Antibody Fv design against an EfeO-type cupredoxin-like domain

An aspartate at the entrance to a short helix is the landmark of this site. The helix holds a histidine, two glutamates and a leucine, with more acidic residues in the surrounding loops. The target is an EfeO-type cupredoxin-like domain-containing protein from a Thermoleophilaceae bacterium, and the binder is an antibody Fv.

Target sequence: MRRLLPVLWVVLAALAGCGGDDPPTRTVRVGAGEPVRVSGSEYTFDPGRIIVAGGPARLRVTLDNQGDLAHNIKVLDGDAEIGGLSSFPAGEERTTTVAVEPGRYRLVCTVADHEELGMEGELEVRP

Starting design: VH: QVQLVQSGAEVKKPGSSVKVSCKASGGTFRSASYSWVRQAPGQGLEWMGGILPRRGTTNYAQKFQGRVTITADESTSTAYMELSSLRSEDTAVYYCARLEAVDTSGGGYGKVVRLIWGQGTTVTVSS VL: QSALTQPASVSASPGQSITISCTGTSSDIGDDDFVSWYQQHPGKAPKLLIFDNSVRPSGVSHRFSGSKSGNTASLTISGLQAEDEADYYCSSITRSRKRVFGTGTKVTVL

Co-folded model of the target and the binder:
Amino acid sequence: MRRLLPVLWVVLAALAGCGGDDPPTRTVRVGAGEPVRVSGSEYTFDPGRIIVAGGPARLRVTLDNQGDLAHNIKVLDGDAEIGGLSSFPAGEERTTTVAVEPGRYRLVCTVADHEELGMEGELEVRP
Amino acid sequence: QVQLVQSGAEVKKPGSSVKVSCKASGGTFRSASYSWVRQAPGQGLEWMGGILPRRGTTNYAQKFQGRVTITADESTSTAYMELSSLRSEDTAVYYCARLEAVDTSGGGYGKVVRLIWGQGTTVTVSS
Amino acid sequence: QSALTQPASVSASPGQSITISCTGTSSDIGDDDFVSWYQQHPGKAPKLLIFDNSVRPSGVSHRFSGSKSGNTASLTISGLQAEDEADYYCSSITRSRKRVFGTGTKVTVL
């Protein structure tokens, strides 16, 4: 019974993960001490939604730039940047540590128009 | 094909306001961002601001902060720009533009950028 | 808001190549800033030619190419044709997340 829920949950979350016309956003769940890994390409973060169990936490966030352009990832609380990476070349990866309290945050690429083109995501930190 | 049709030319007195509409036909209104760019006679392009309908967020050029209001109505697929306290130097052609990333392969690979412009709206401010 | 600096005009004969410069401060065109280029024929809305410094949208001729070095971006038009006679604008997003356009360049085909 509990052993089947993870598979159905992943499938349902993938199918139900986004509004609008974009492909469904993948959701991943991590514990407070687990690193967070995001792939970036033109113009998407994958996963697009991350749930952290057991905040507050110091999250290690890695962006793997799988695109052809420079990208970054910033963690926003409303309009305030609380952490993130400067932009870096395609084919590279970078890691940063972000201290987070329980709450909801945005993930954005602040390069040029990339956020407007869809390079954004969500970070939820649960108590 | 997505098309942008703007409202017709306007003649206004100094101190009044103008509201220009930009109706999108085709495509999905929420999947794009909308911006406003003006061009005074014989002059270059000047960015005024924009809106991202899927988040309801706006961004205004500092020069127009406090005088410009940009809105979107999803039910009519229409973006609006309102400029108040008009002066003679606000005489210009006002363009709306729609920016999106479009999936070309049907599998989420290889998005391309598409930028579509409205036909422009001439606003004349004279006493 | 400041404008990016472009030459007022550039002219060349058909078949030649031209390069249009676009210069800003480090806060307008720095290492983390990306430039787009627009073409505008008289009486028409602008058309996007280049985005993210060097990326060509679908339907734009390979005769147009873009690059950036230091605080200067460049648009190159190779194999100049009569229809390339137009105004050209660069654009960047500043560190305050505001878009700015260049002063514009009139290209004349002799």

All structures and binding changes here are computed predictions, with nothing measured in the lab. Binder residues carry H: or L: for the heavy or light chain, target residues have no prefix, and numbering runs sequentially along each chain. Each mutant is built on the running best and compared with it.

H:Y109R, in CDR-H3, leaves predicted binding essentially unchanged. The pose shifts, but neither tyrosine nor arginine keeps a steady contact with the target. Added positive charge seems to offer little without a partner, and the starting design remains the running best.

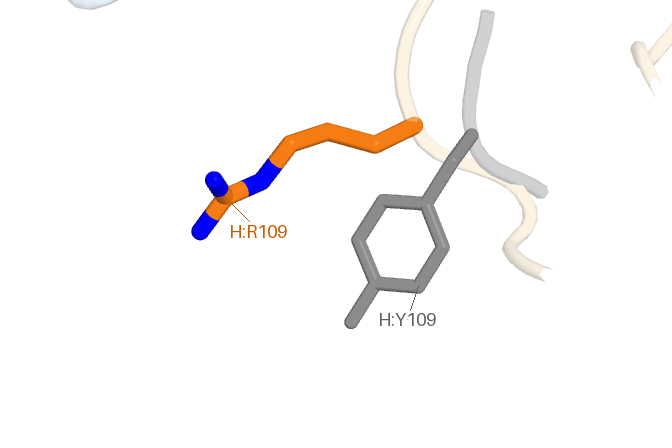
H:Y109R has no target residue close enough to draw; close-ups show old side chains in gray, new ones in orange and target residues in blue. Dashes in these pictures mark polar contacts in a single prediction; only those that persist from model to model count as bonds in the text.

H:A101F, also in CDR-H3, is predicted to destabilize the complex severely. The alanine packs against Leu117 of the helix, whereas the mutant has no reliable pose. A phenyl ring probably needs more room than this spot offers, and the alanine stays.

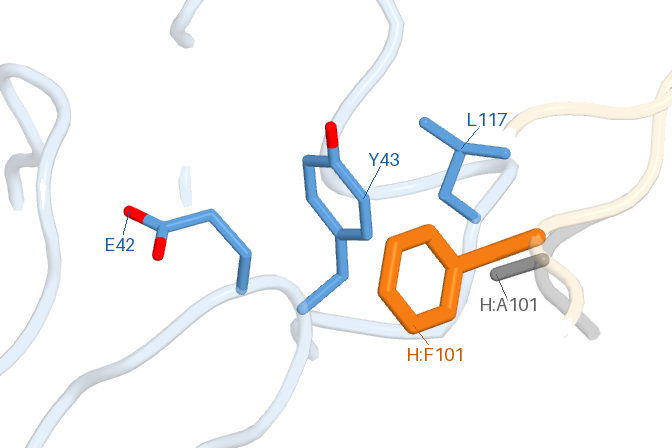
H:A101F, overlaid on the earlier pose, with Glu42, Tyr43 and Leu117.

With H:R54N + H:K111I + L:F34M + L:R99H, predicted binding is greatly reduced. In the running best, H:Arg54 of CDR-H2 hydrogen-bonds to the backbone of Glu115 and Glu116 and forms a salt bridge with Glu120. H:Lys111 of CDR-H3 pairs with Asp22, L:Arg99 of CDR-L3 pairs with Asp113, and L:Phe34 of CDR-L1 rests on Ala70, Val111 and Ala112. The mutant cannot be placed with confidence and is dropped. Removing three salt-bridging residues is a plausible cause, though their shares cannot be separated.

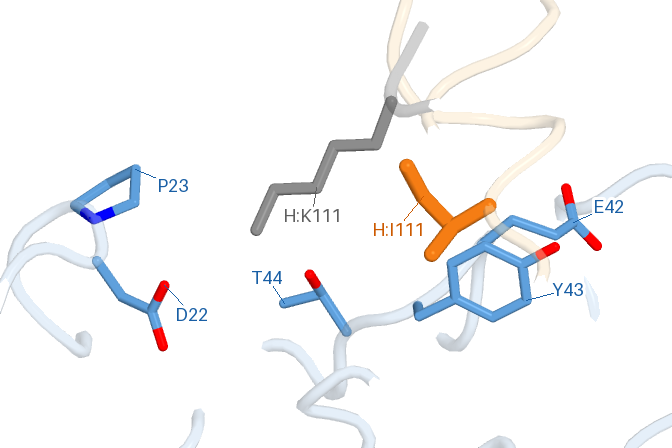
H:K111I, overlaid on the earlier pose, with Asp22, Pro23, Glu42, Tyr43 and Thr44.

H:R54H on its own reduces predicted binding. The backbone hydrogen bonds and the Glu120 salt bridge disappear, and in a shifted pose the histidine lies against Pro23. Shorter and mostly neutral, it likely cannot serve both backbone and carboxylate as arginine does. The arginine is kept.

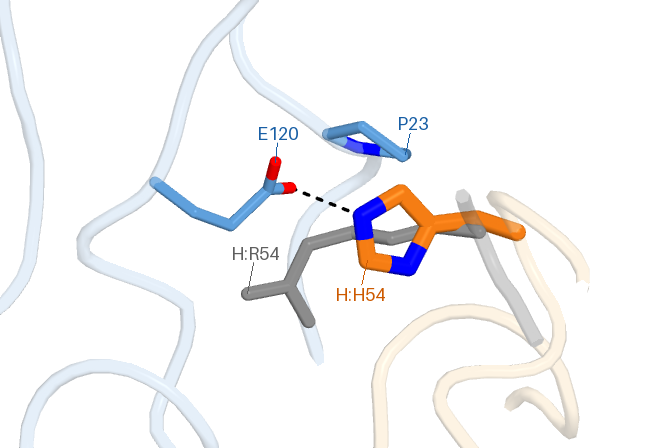
H:R54H with Pro23 and Glu120, the old binder overlaid on the new pose.

Predicted binding is improved by H:G110R in CDR-H3. The glycine has no steady contact, while the arginine forms a salt bridge with the loop residue Asp68 as the pose adjusts. Unlike the arginine tried next door, this one finds an acid, which probably explains the gain. It joins the running best.

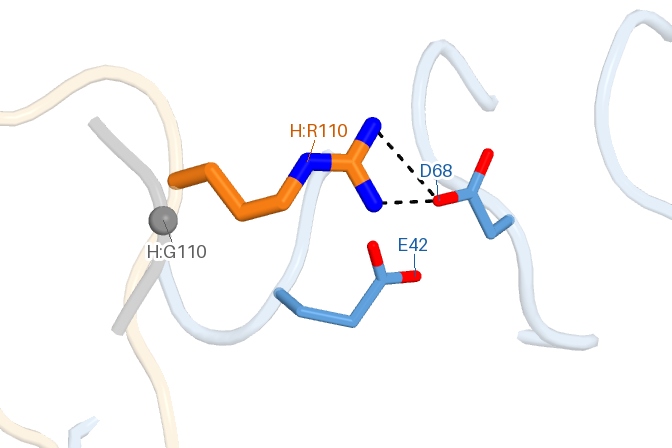
H:G110R with Glu42 and Asp68.

L:R97K, in CDR-L3, is predicted to stabilize the complex. The arginine, by now paired with Glu115, gives way to a lysine that hydrogen-bonds to the backbone of Thr110 and Ala112. Its compact charged tip may fit this loop better. Elsewhere, L:Phe34 gains packing on Leu69 and His114, and H:Leu52 on Glu116, while H:Leu99 loses Asp113 and L:Phe51 loses Asp113 and Leu117, so the benefit may not be purely local. The substitution is carried forward.

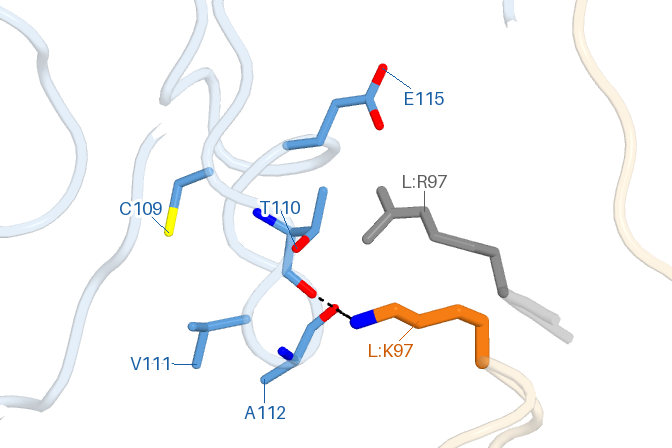
L:R97K with Thr110, Val111, Ala112 and Glu115.

H:A101L + H:R110H + H:K111R + L:F34Q sharply reduces predicted binding. Beforehand, H:Ala101 packs on Tyr43 and Leu117, H:Arg110 pairs with Glu42 and Asp68, H:Lys111 makes a backbone hydrogen bond with Glu42, and L:Phe34 covers Leu69, Val111, Ala112 and His114. No dependable pose emerges afterward. Crowding at H:101 and lost charge at H:110 are both suspects, and none of the four is retained.

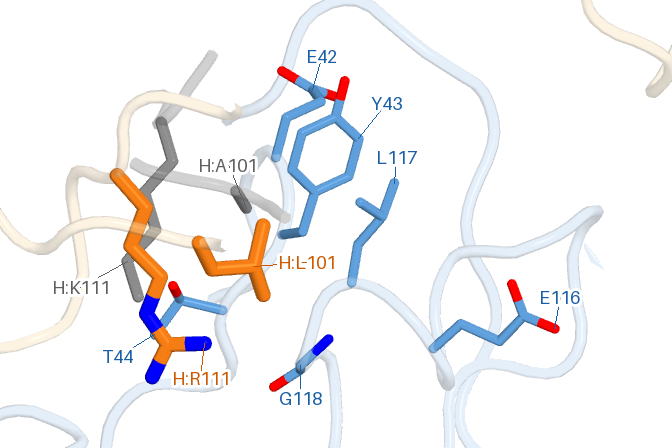
H:K111R and H:A101L, overlaid on the earlier pose, with Glu42, Tyr43, Glu116 and Leu117.

L:R99L is predicted to destabilize the complex strongly. Leucine cannot replace the arginine's salt bridge to Asp113, and the binder no longer settles into a credible pose. This single change suggests that the charge pair anchors the interface, so L:Arg99 stays.

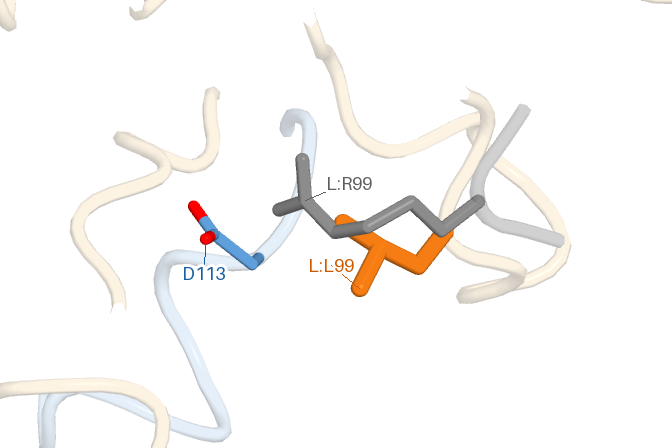
L:R99L, overlaid on the earlier pose, with Asp113.

For H:R54V + H:R55P + L:F51M + L:D52R, predicted binding is much reduced. Besides the H:Arg54 network, the mutant gives up neighboring H:Arg55, which pairs with Glu115 despite lying against the like-charged Arg106. It also replaces the framework residue L:Phe51, which grazes Tyr43, and L:Asp52 of CDR-L2, which hydrogen-bonds to Tyr43 and packs on Leu69. With the resulting pose uncertain, no single cause can be identified, and the set is discarded.

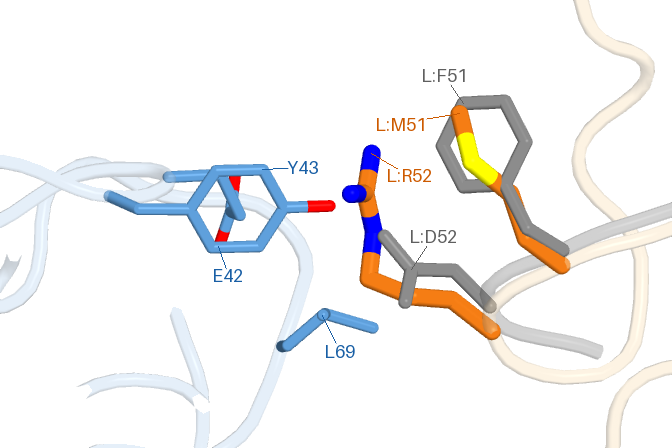
L:D52R and L:F51M, overlaid on the earlier pose, with Glu42, Tyr43 and Leu69.

H:V112T + H:V113P + L:F34N + L:I93K improves predicted binding. In CDR-L3, L:Lys93 keeps the isoleucine's packing on Ala112 and Asp113 and adds salt bridges to Asp113 and Glu116. In CDR-H3, H:Thr112 brushes Tyr43 where valine had no steady contact, and H:Pro113 keeps Tyr43 but loses Leu117. L:Asn34 retains only Ala112 from the phenylalanine's patch. Meanwhile L:Asp52 gains a hydrogen bond to His114, H:Leu99 regains Asp113, and H:Leu52 loses its packing on Glu116. The new salt bridges are an attractive explanation, but no substitution is tested alone. All four enter the running best.

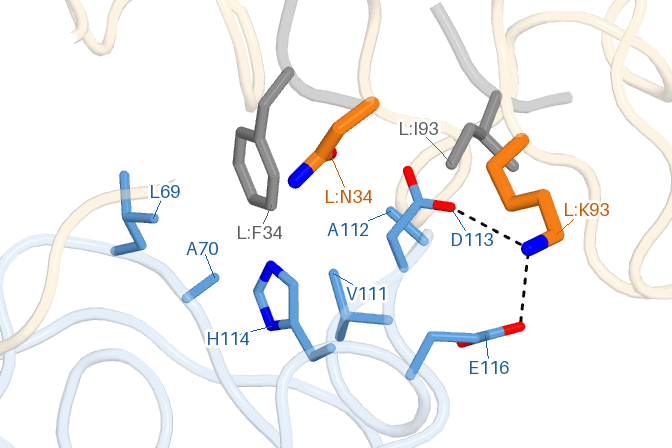
L:F34N and L:I93K with Leu69, Ala112, Asp113, His114 and Glu116.

A large predicted destabilization follows H:L52R + H:R55S + H:R110Y + H:K111Y. In CDR-H2, H:Arg52 reaches Glu120 and the Glu115 backbone, where leucine only skimmed the helix, but the pose shifts and H:Arg54 loses its backbone hydrogen bonds. H:Ser55 abandons Glu115. The two tyrosines make only glancing contacts, replacing salt bridges to Glu42, Asp68 and Asp22. The new contacts apparently cannot repay these losses, and the running best stands.

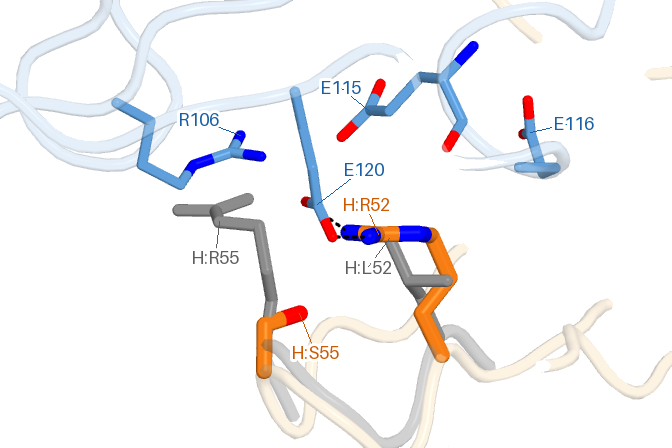
H:L52R and H:R55S with Arg106, Glu115, Glu116 and Glu120, the old binder overlaid on the new pose.

L:D52E reduces predicted binding. Glutamate keeps the aspartate's hydrogen bonds to Tyr43 and His114 and its packing on Leu69 and His114, so the local contacts do not explain the result. The H:Arg55 salt bridge to Glu115 is lost, perhaps because the longer side chain nudges the binder. Aspartate is retained.

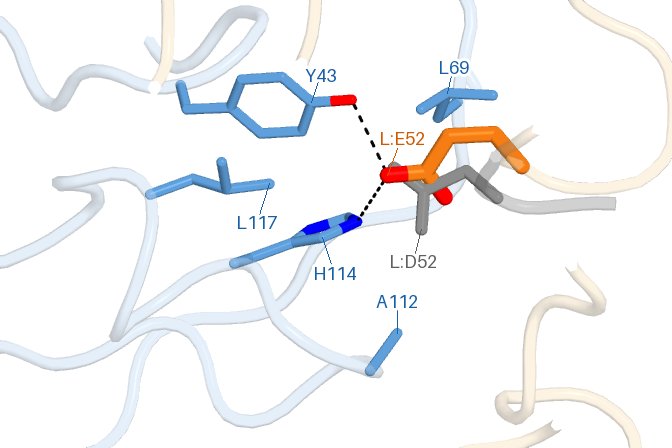
L:D52E with Tyr43, Leu69, Ala112, His114 and Leu117.

H:T28I + H:R55Y + H:A101T + H:D103S is predicted to destabilize the complex. H:Tyr55 packs on Arg106 without charge repulsion and hydrogen-bonds to Glu120, but forfeits the Glu115 salt bridge. H:Thr101 keeps the Leu117 packing and adds a hydrogen bond to its backbone. H:Ile28 in CDR-H1 loses a faint contact with Asp21, while H:Ser103 in CDR-H3 newly grazes Asp21 and Asp22. H:Arg54 again loses its backbone hydrogen bonds, which may outweigh the gains. The mutant is set aside.

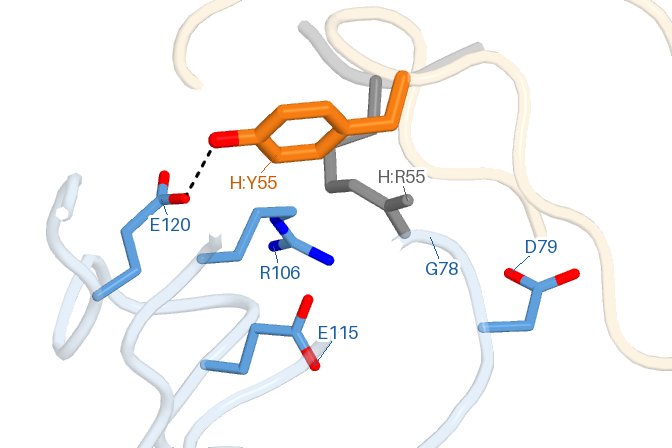
H:R55Y with Arg106, Glu115 and Glu120.

Predicted binding is heavily reduced by H:R54K + H:D103S + L:D52T + L:K93I. H:Lys54 preserves the Glu120 salt bridge but not the backbone hydrogen bonds, and H:Ser103 only brushes Asp21. L:Thr52 loses the hydrogen bonds to Tyr43 and His114, L:Ile93 packs without salt bridges, and H:Arg55 parts from Glu115. These polar losses probably add up, and the mutant is not kept.

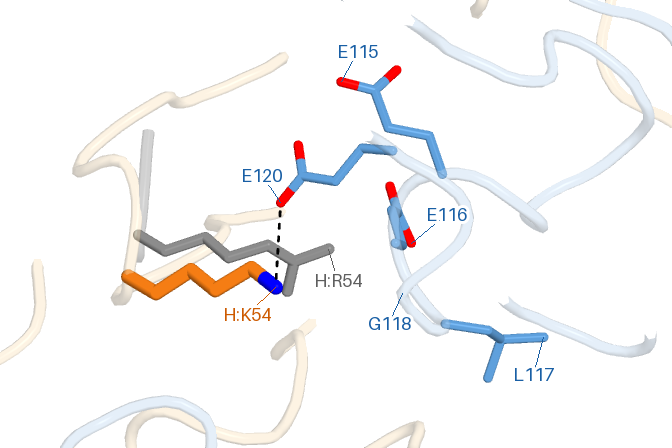
H:R54K with Glu115, Glu116, Leu117, Gly118 and Glu120.

The best design overall carries H:G110R + H:V112T + H:V113P + L:F34N + L:I93K + L:R97K. Its predicted binding is greatly improved over the start, and its interface is modelled with confidence.

Final design: VH: QVQLVQSGAEVKKPGSSVKVSCKASGGTFRSASYSWVRQAPGQGLEWMGGILPRRGTTNYAQKFQGRVTITADESTSTAYMELSSLRSEDTAVYYCARLEAVDTSGGGYRKTPRLIWGQGTTVTVSS VL: QSALTQPASVSASPGQSITISCTGTSSDIGDDDNVSWYQQHPGKAPKLLIFDNSVRPSGVSHRFSGSKSGNTASLTISGLQAEDEADYYCSSKTRSKKRVFGTGTKVTVL

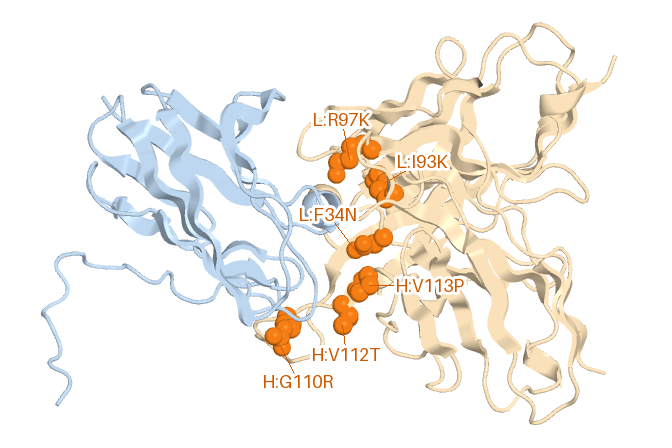
The whole final complex, with the target pale blue, the binder pale orange and side chains that differ from the start as orange spheres.

The predictions favor positive side chains placed where they meet the target's acids or backbone. Single substitutions support arginine at L:99 for Asp113, at H:54 for Glu120 and the helix backbone, and at H:110 for Asp68 and Glu42. They also support lysine at L:97, which in the final model reaches the Ala112 backbone, Glu115 and Glu116. L:Lys93, H:Arg55 and H:Lys111 add further salt bridges, though their evidence comes only from combined changes.

Between these charges, the models prefer a close fit: small alanine at H:101 against Leu117, and aspartate at L:52 between Tyr43 and His114. They argue against a bulky ring at H:101, lengthening L:52, removing the charges that face the helix and Asp113, and trading the backbone hydrogen bonds of H:Arg54 for new contacts nearby.